# Mutating a minibinder against a Caulobacter DUF1488 protein

The starting design is a helical minibinder of 93 residues that rests against the beta strands of its target, a DUF1488 domain-containing protein from Caulobacter.

Target: MEPQITFTFVCLAKNQVASFVDVQALPQGAERSHALQLLRDHVSAATVEVWRDEKVCEVVARDGIRAAKPTGAAPTAATSPPSA

Starting design: SRNFIRIFKRGLRALIRQAEEAMREDPSNARLYRRLADIAREIIRILEEGESREELERFRRKLEELLEEASGSEQAQIRAMIFAVLKQIRSVL

The predicted pose of the binder on its target:
């Protein structure tokens, strides 16, 4: 019985316009694969914001989870070192 | 910009479709999903008639009222959808 966490997934088209919202209870760690599935299912979405406890905890883009932490950009979550 | 407005309307239409599907899948919350869809349709109409800020603020307030009504623990899905529309309206205002 893995503990489940309620995540909110917001599929965003260009200009951060929401086009689909999905609330799911998932085990910790499953949220990234679910966000990638949402991107596959919603071709107009550019990113998925993953929310937990009314805070954005991750932004997932189509090039996988590496939208977080491009060189010289503001910090985002994917593949970032845990020192964040 | 005209491109942003087009994308915004398309997003609202997609959320309306999602809300209408949710009404069937979750009948106990169908009234809230219906009200969200109705508000979103009115926002689309305002955007088609030339973006009245006062009208958008009126519907922003209606969404805030609806969000407060959707406070139950089993209403997380509709609450998240209302918030997504509300966030989009706030970005225009």
């Amino acid at each position: 019985m893995e503990p489940q966490i309620t995540f909110t997934f917001v599929c965003l088209a260009k200009n951060q316009v929401a086009s689909f919202v999905d609330v799911q209870a998932l085990p910790q760690g499953a949220e990234r694969s679910h966000a990638l599935q949402l991107l596959r299912d919603h071709v107009s979405a550019a990113t998925v914001e993953v929310w937990r406890d009314e805070k954005v905890c991750e932004v997932v883009a189509r090039d996988g989870i590496r939208a977080a932490k491009p060189t010289g950009a503001a910090p985002t979550a994917a593949t970032s070192p845990p020192s964040a | 910009s005209r491109n942003f407005i087009r994308i915004f309307k398309r997003g609202l239409r997609a959320l309306i479709r999602q809300a209408e599907e949710a009404m069937r899948e979750d009948p106990s919350n169908a009234r809230l999903y219906r009200r969200l869809a109705d508000i979103a349709r009115e926002i689309i109409r305002i955007l088609e008639e030339g973006e009245s800020r006062e009208e958008l603020e009126r519907f922003r307030r209606k969404l805030e009222e609806l969000l407060e009504e959707a406070s139950g623990s089993e209403q997380a899905q509709i609450r998240a959808m209302i918030f997504a529309v509300l966030k989009q309206i706030r970005s225009v205002l």

From the binder's helix 1, Phe4 lies against target Asn15 and Val17, Ile7 against Val17, Ala14 against Ser19, and Leu15 against Ser19 and Phe20. Binder Gln18 meets target Phe20 and hydrogen-bonds to the Val21 backbone. From helix 4, Gln77 bonds to the backbone of target Val21 and Val23, Met81 covers Val21, and Gln88 touches Val17 and Ala18, bonding to the latter's backbone.

Nothing here is measured in a lab: the structures are computed, and each effect is judged from the predicted interface. Each trial is compared with the reference, the best design so far.

## Trial 1: Phe83Arg and Lys87Arg

Q: On helix 4, Phe83 has no lasting target contact, and Lys87 only grazes target Glu49 and Trp51. What happens when both become arginine?

A: The pair brings a predicted gain and becomes the reference. Arg83 forms a salt bridge with target Glu54, and Arg87 with target Glu49. The binder shifts, costing Gln88 its backbone bond. Charge pairing probably helps, though neither mutation can be credited alone.

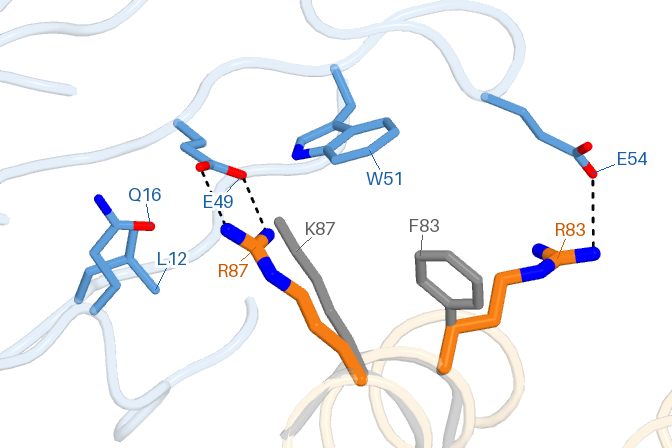
Lys87Arg and Phe83Arg, with old side chains gray, new ones orange, and target Leu12, Gln16, Glu49, Trp51 and Glu54 blue. Only one of the repeated predictions is pictured each time, with dashes for its possible hydrogen bonds; the discussion ignores those that don't recur across predictions.

## Trial 2: Gln18Tyr

Q: Gln18, on helix 1, leans on target Phe20 and bonds to the Val21 backbone. How does tyrosine fare there?

A: The predicted loss is large. The binder can no longer be placed with confidence. A bulky, rigid ring probably cannot reproduce the amide's approach to the backbone.

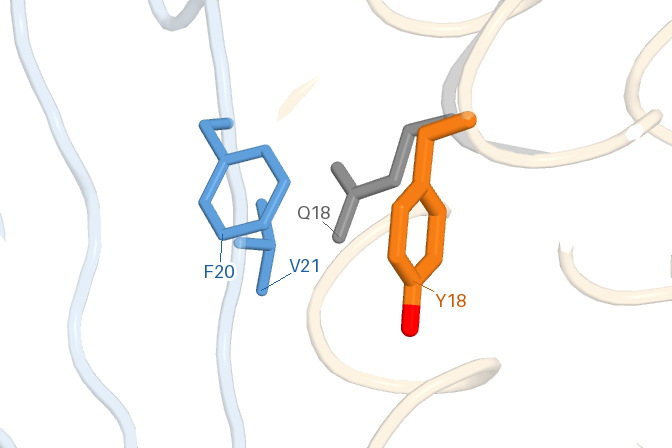
Gln18Tyr laid onto the earlier pose, with target Phe20 and Val21.

## Trial 3: Gln18Asn and Ala80Gln

Q: Binder Gln18, the partner of target Phe20 and Val21, becomes asparagine. Ala80 on helix 4, which brushes target Thr8, Val21 and Val23, becomes glutamine. What follows?

A: A large predicted loss follows, with no reliable placement. Asparagine may fall short of the backbone, glutamine may crowd position 80, or both.

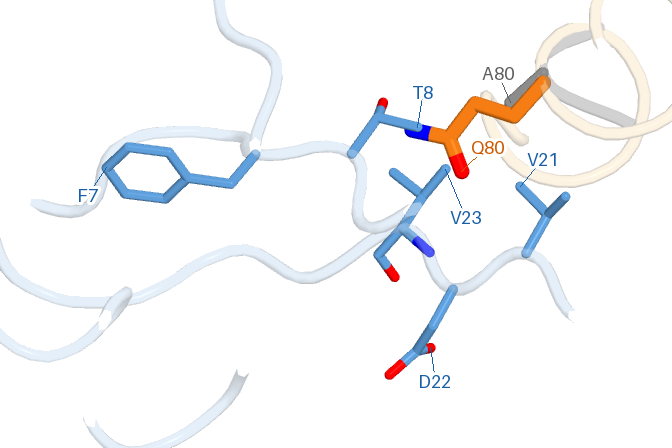
Ala80Gln laid onto the earlier pose, with target Phe7, Thr8, Val21, Asp22 and Val23.

## Trial 4: Ile7Ser and Phe8Ala

Q: On helix 1, Ile7 rests on target Val17, which Phe8 only skims. What does shrinking them to serine and alanine do?

A: It gives a predicted gain, and both mutations join the reference. Ser7 hydrogen-bonds to target Asn15, while binder Arg83 loses its bridge to target Glu54. The new bond may help, or reduced bulk may let the helix settle better.

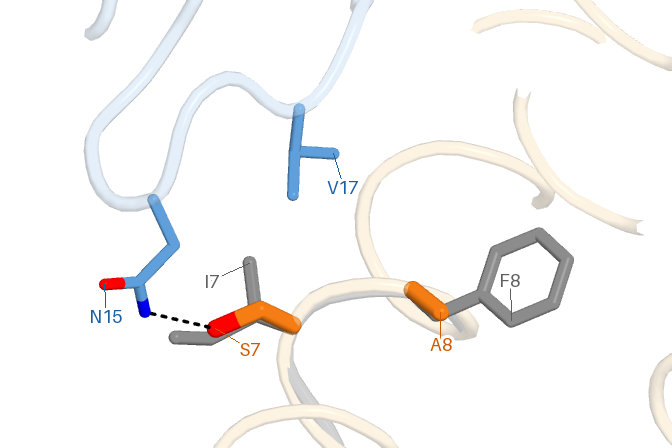
Ile7Ser and Phe8Ala with target Asn15 and Val17, the old binder laid onto the new pose.

## Trial 5: Gln88Asn

Q: Gln88 on helix 4 now makes only glancing contact with target Val17 and Ala18. How does the shorter asparagine compare?

A: Asparagine yields a predicted gain and is carried forward. It nestles against both residues and restores the bond to the target's Ala18 backbone, while binder Arg87 gains contact with target Leu12. The shorter amide seems to match the distance to the strand.

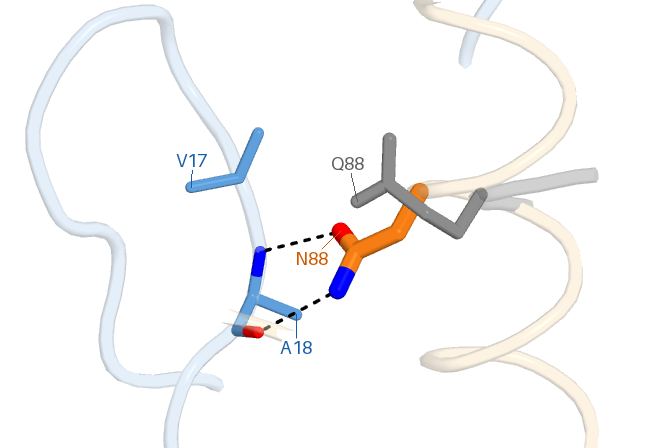
Gln88Asn with target Val17 and Ala18.

## Trial 6: Phe4Ile and Arg79Tyr

Q: Phe4 on helix 1 lies against target Asn15, and Arg79 on helix 4 has no regular partner. What comes of isoleucine and tyrosine in their places?

A: The prediction is about level, so the reference stays. Ile4 grazes target Asn15, and Tyr79 target Glu54. Binder Arg83 regains its bridge to Glu54, while binder Asn88 loses its packing against target Val17. These changes may offset one another.

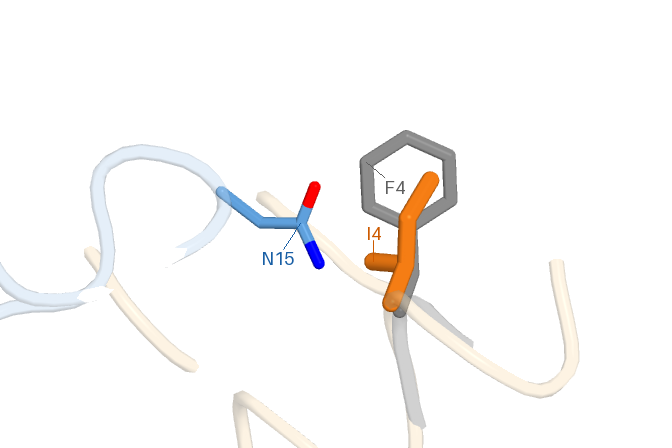
Phe4Ile with target Asn15.

## Trial 7: Arg83Glu and Arg87Pro

Q: Binder Arg83 has no persistent contact, while Arg87 lies along target Leu12 and pairs with Glu49. What if they become glutamate and proline?

A: The result is a large predicted loss, and the binder's position becomes uncertain. Proline cannot form the salt bridge and may distort helix 4, while glutamate could repel the target's nearby acidic residues. Their effects cannot be separated here.

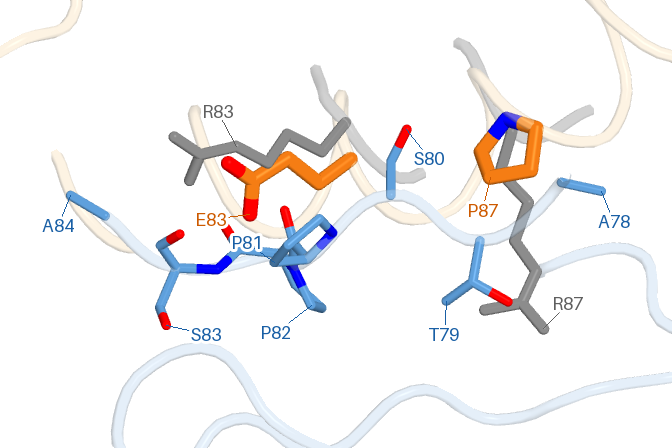
Arg87Pro and Arg83Glu laid onto the earlier pose, with target residues Ala78 through Ala84.

## Trial 8: Asn88His

Q: Binder Asn88 fits against target Val17 and Ala18 and bonds to the Ala18 backbone. What is the effect of histidine?

A: Histidine causes a large predicted loss, although it keeps those contacts. Elsewhere, binder Phe4 and Ser7 lose their hold on target Asn15, and Arg83 bridges to target Glu54 again. Accommodating the larger ring may push helix 1 out of place.

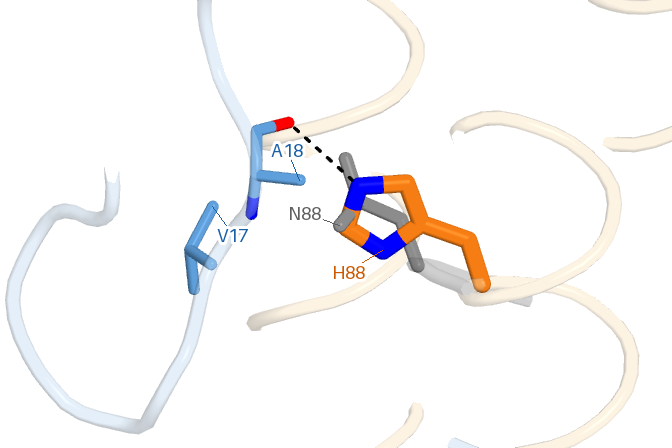
Asn88His with target Val17 and Ala18.

## Trial 9: Ala14Ser and Ala76Gln

Q: Ala14 on helix 1 sits against target Ser19, and Ala76 on helix 4 brushes target Val23. How do serine and glutamine compare?

A: They are roughly neutral in the prediction and are not kept. Ser14 retains the contact and adds a bond to the target's Ser19 backbone, while Gln76 skims target Thr6 and Val23. The added bond may only repay the cost of taking a hydroxyl out of water.

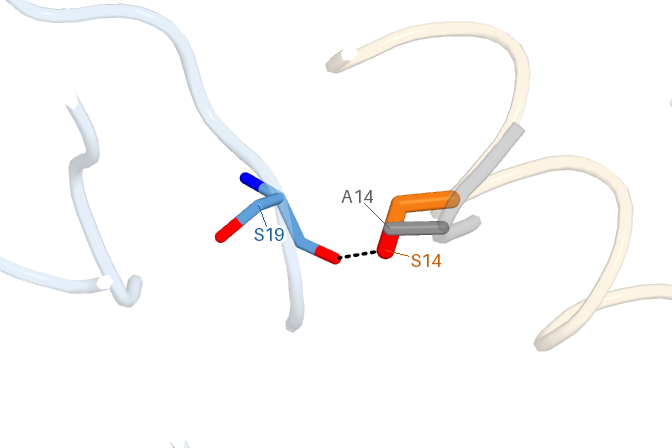
Ala14Ser with target Ser19.

## Trial 10: Ala8Ile and Ala76Ser

Q: Binder Ala8 lightly touches target Val17, as Ala76 does target Val23. What happens with isoleucine at 8 and serine at 76?

A: Little change is predicted, and the reference stands. Binder Ile8 and Phe4 now press on target Val17, but Asn88 loses its packing there, as does Ser7 against target Asn15. Ser76 stays marginal. Contact seems to be redistributed without net benefit.

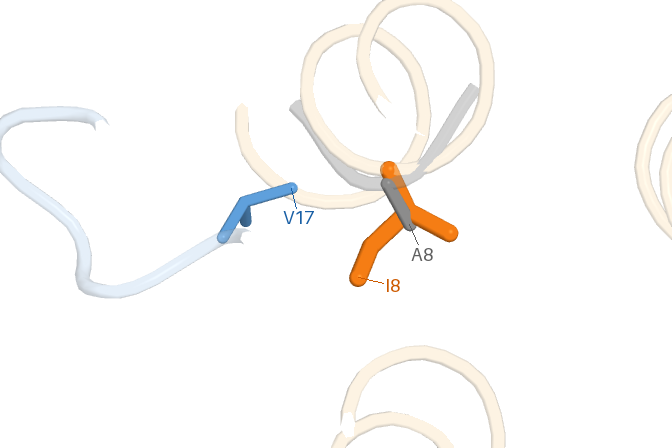
Ala8Ile with target Val17.

## Trial 11: Arg90Ala

Q: Arg90, near the end of helix 4, has no stable target partner. What does trimming it to alanine do?

A: The prediction hardly moves, and the reference keeps arginine. Alanine finds no partner either, suggesting that this position contributes little to the interface.

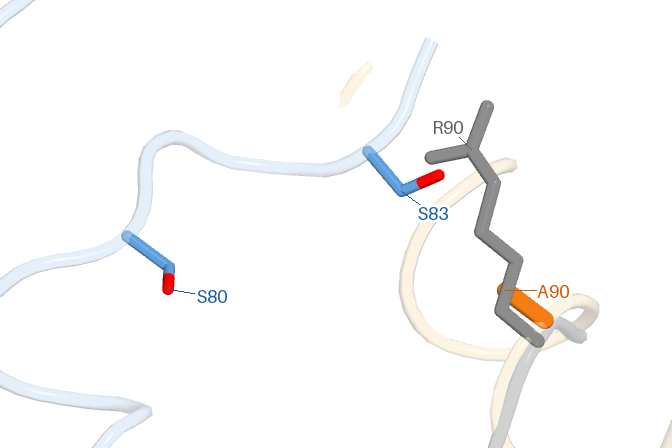
Arg90Ala with target Ser80 and Ser83.

## Trial 12: Gly11Asn and Gln77Arg

Q: Gly11 on helix 1 skims target Val17, Ala18 and Ser19, and Gln77 on helix 4 bonds to the backbone of target Val21 and Val23. How do asparagine and arginine fare?

A: Together they produce a large predicted loss. Asn11 meets target Ser19, and Arg77 rests on target Val23 without the backbone bonds. Binder Arg79 and Arg83 pick up target Glu54 and Trp51 respectively, but Phe4 and Ser7 release target Asn15. Crowding at 11 and lost bonds at 77 are both plausible causes.

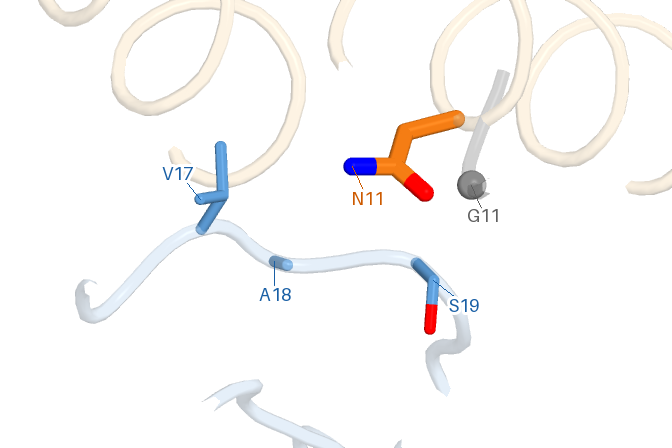
Gly11Asn with target Val17, Ala18 and Ser19.

## Trial 13: Arg79Phe and Arg87Gln

Q: Binder Arg79 lacks a consistent contact, whereas Arg87 engages target Leu12 and Glu49. What results from phenylalanine at 79 and glutamine at 87?

A: This is a predicted loss. Phe79 remains unengaged, and Gln87 trades arginine's contacts for a bond to the backbone of target Gln16. Losing the salt bridge and packing is the likelier cause, though position 79 may contribute.

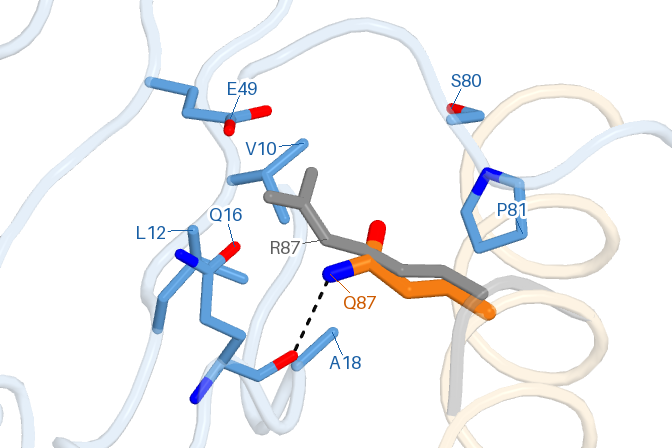
Arg87Gln with target residues including Leu12, Gln16, Ala18 and Glu49.

## Trial 14: Gly11Asp

Q: Binder Gly11 makes only faint contact with target Val17, Ala18 and Ser19. What does aspartate do here?

A: A large loss is predicted. Asp11 presses on target Val17 and Ser19, while binder Ser7, Ala14 and Asn88 lose packing against target Asn15, Ser19 and Ala18 respectively. Glycine probably lets the helix lie close to the strand, which would also fit the result with asparagine. Burying a charge may add to the cost.

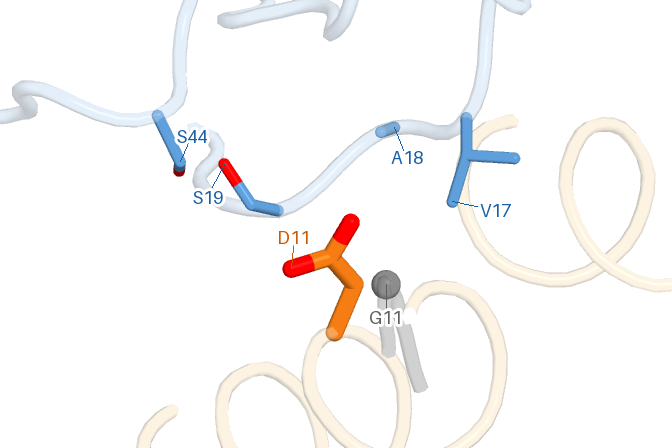
Gly11Asp with target Val17, Ala18, Ser19 and Ser44.

## Trial 15: Ala8Gly and Ala76Asp

Q: Binder Ala8 and Ala76 just reach target Val17 and Val23 respectively. What if they become glycine and aspartate?

A: The predicted outcome is about even, leaving the reference in place. Gly8 still grazes target Val17, and Asp76 brushes target Thr6 and Val23, though binder Asn88 loses its packing against Val17. Both positions appear peripheral enough to tolerate variety.

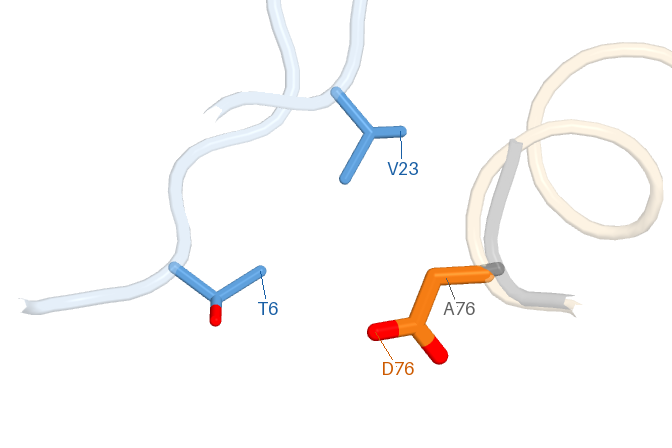
Ala76Asp with target Thr6 and Val23.

## Trial 16: Gln18Val

Q: Binder Gln18 combines contact with target Phe20 and a bond to the Val21 backbone. How does nonpolar valine compare?

A: Valine brings a large predicted loss. It still touches target Phe20, but its side chain cannot hydrogen-bond. Binder Gln77 also loses its backbone bonds, and Ser7 its packing against target Asn15. New salt bridges from binder Arg79 and Arg83 to target Glu54 do not compensate. Taken with tyrosine and asparagine, this suggests that both glutamine's reach and its amide matter.

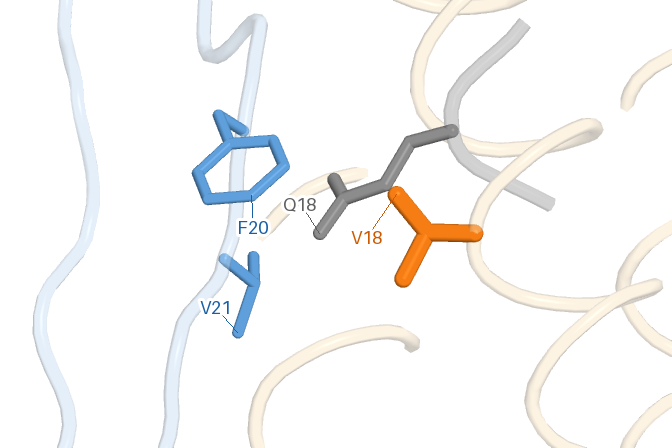
Gln18Val with target Phe20 and Val21.

## Trial 17: Arg83Lys

Q: Binder Arg83 has no settled target contact in the reference. What happens with lysine, which carries the same charge?

A: There is essentially no predicted change, and arginine stays. Lys83 lies against target Ser80, Pro81 and Pro82 and bonds to the Pro81 backbone. This tail of the target is probably flexible, so touching it may be worth little.

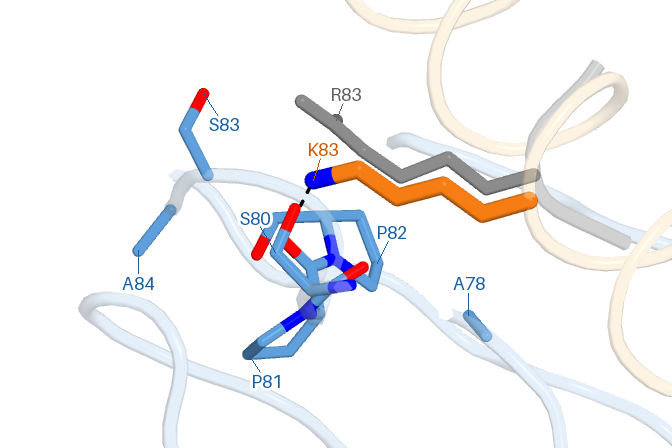
Arg83Lys with target residues including Ser80, Pro81 and Pro82.

## Trial 18: Ser7Glu and Glu54Arg

Q: Binder Ser7 bonds to target Asn15 and sits against it and Val17. The binder's own Glu54, on helix 3, has no regular target contact. What do glutamate at 7 and arginine at 54 do?

A: The prediction is about the same, and neither is adopted. Glu7 rests against target Lys14 instead, and Arg54 stays unengaged. The bond to target Asn15 therefore seems replaceable.

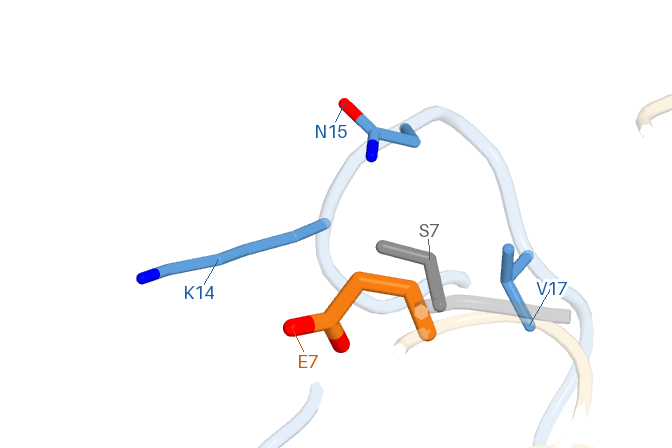
Ser7Glu with target Lys14, Asn15 and Val17.

## The final design

The best design is the reference set in trial 5, carrying Ile7Ser, Phe8Ala, Phe83Arg, Lys87Arg and Gln88Asn. It shows a large predicted gain over the start, and its interface is modelled with confidence.

Final design: SRNFIRSAKRGLRALIRQAEEAMREDPSNARLYRRLADIAREIIRILEEGESREELERFRRKLEELLEEASGSEQAQIRAMIRAVLRNIRSVL

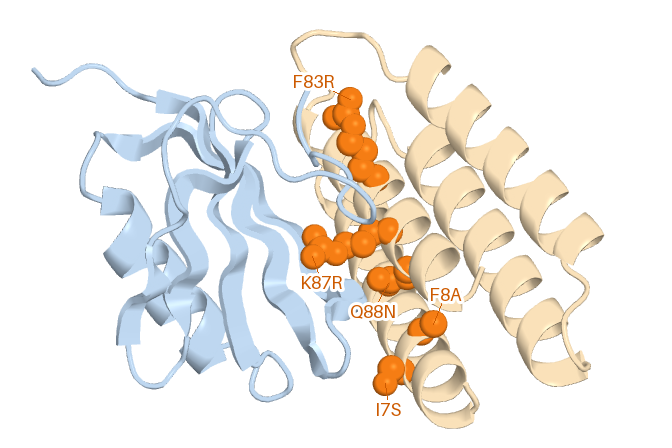
The final complex, with the target pale blue, the binder pale orange, and side chains that differ from the start as orange spheres.

## What this target wants from a binder

The predictions favor amide side chains that reach the backbone of the target strand from Ala18 to Val23: glutamine at binder positions 18 and 77, and the shorter asparagine at 88. Single mutations support the choices at 18 and 88, while the case for 77 rests on its contacts and a paired change.

Around these, the favored binder has glycine at 11 for a close approach and arginine at 87 to meet target Leu12 and Glu49. Binder Leu15 and Met81 supply nonpolar contact with target Phe20 and Val21, though neither is varied. Serine at 7 with alanine at 8 is preferred to the bulkier starting pair, but both positions accept alternatives, as do binder positions 4, 14, 76 and 90.

The predictions argue against adding a side chain at binder position 11, replacing glutamine at 18 or placing histidine at 88, and probably against proline or glutamine at 87. Extra contacts with the target's Glu54 or its tail bring no reliable predicted gain, and appear to matter less than keeping both helices seated along the strand.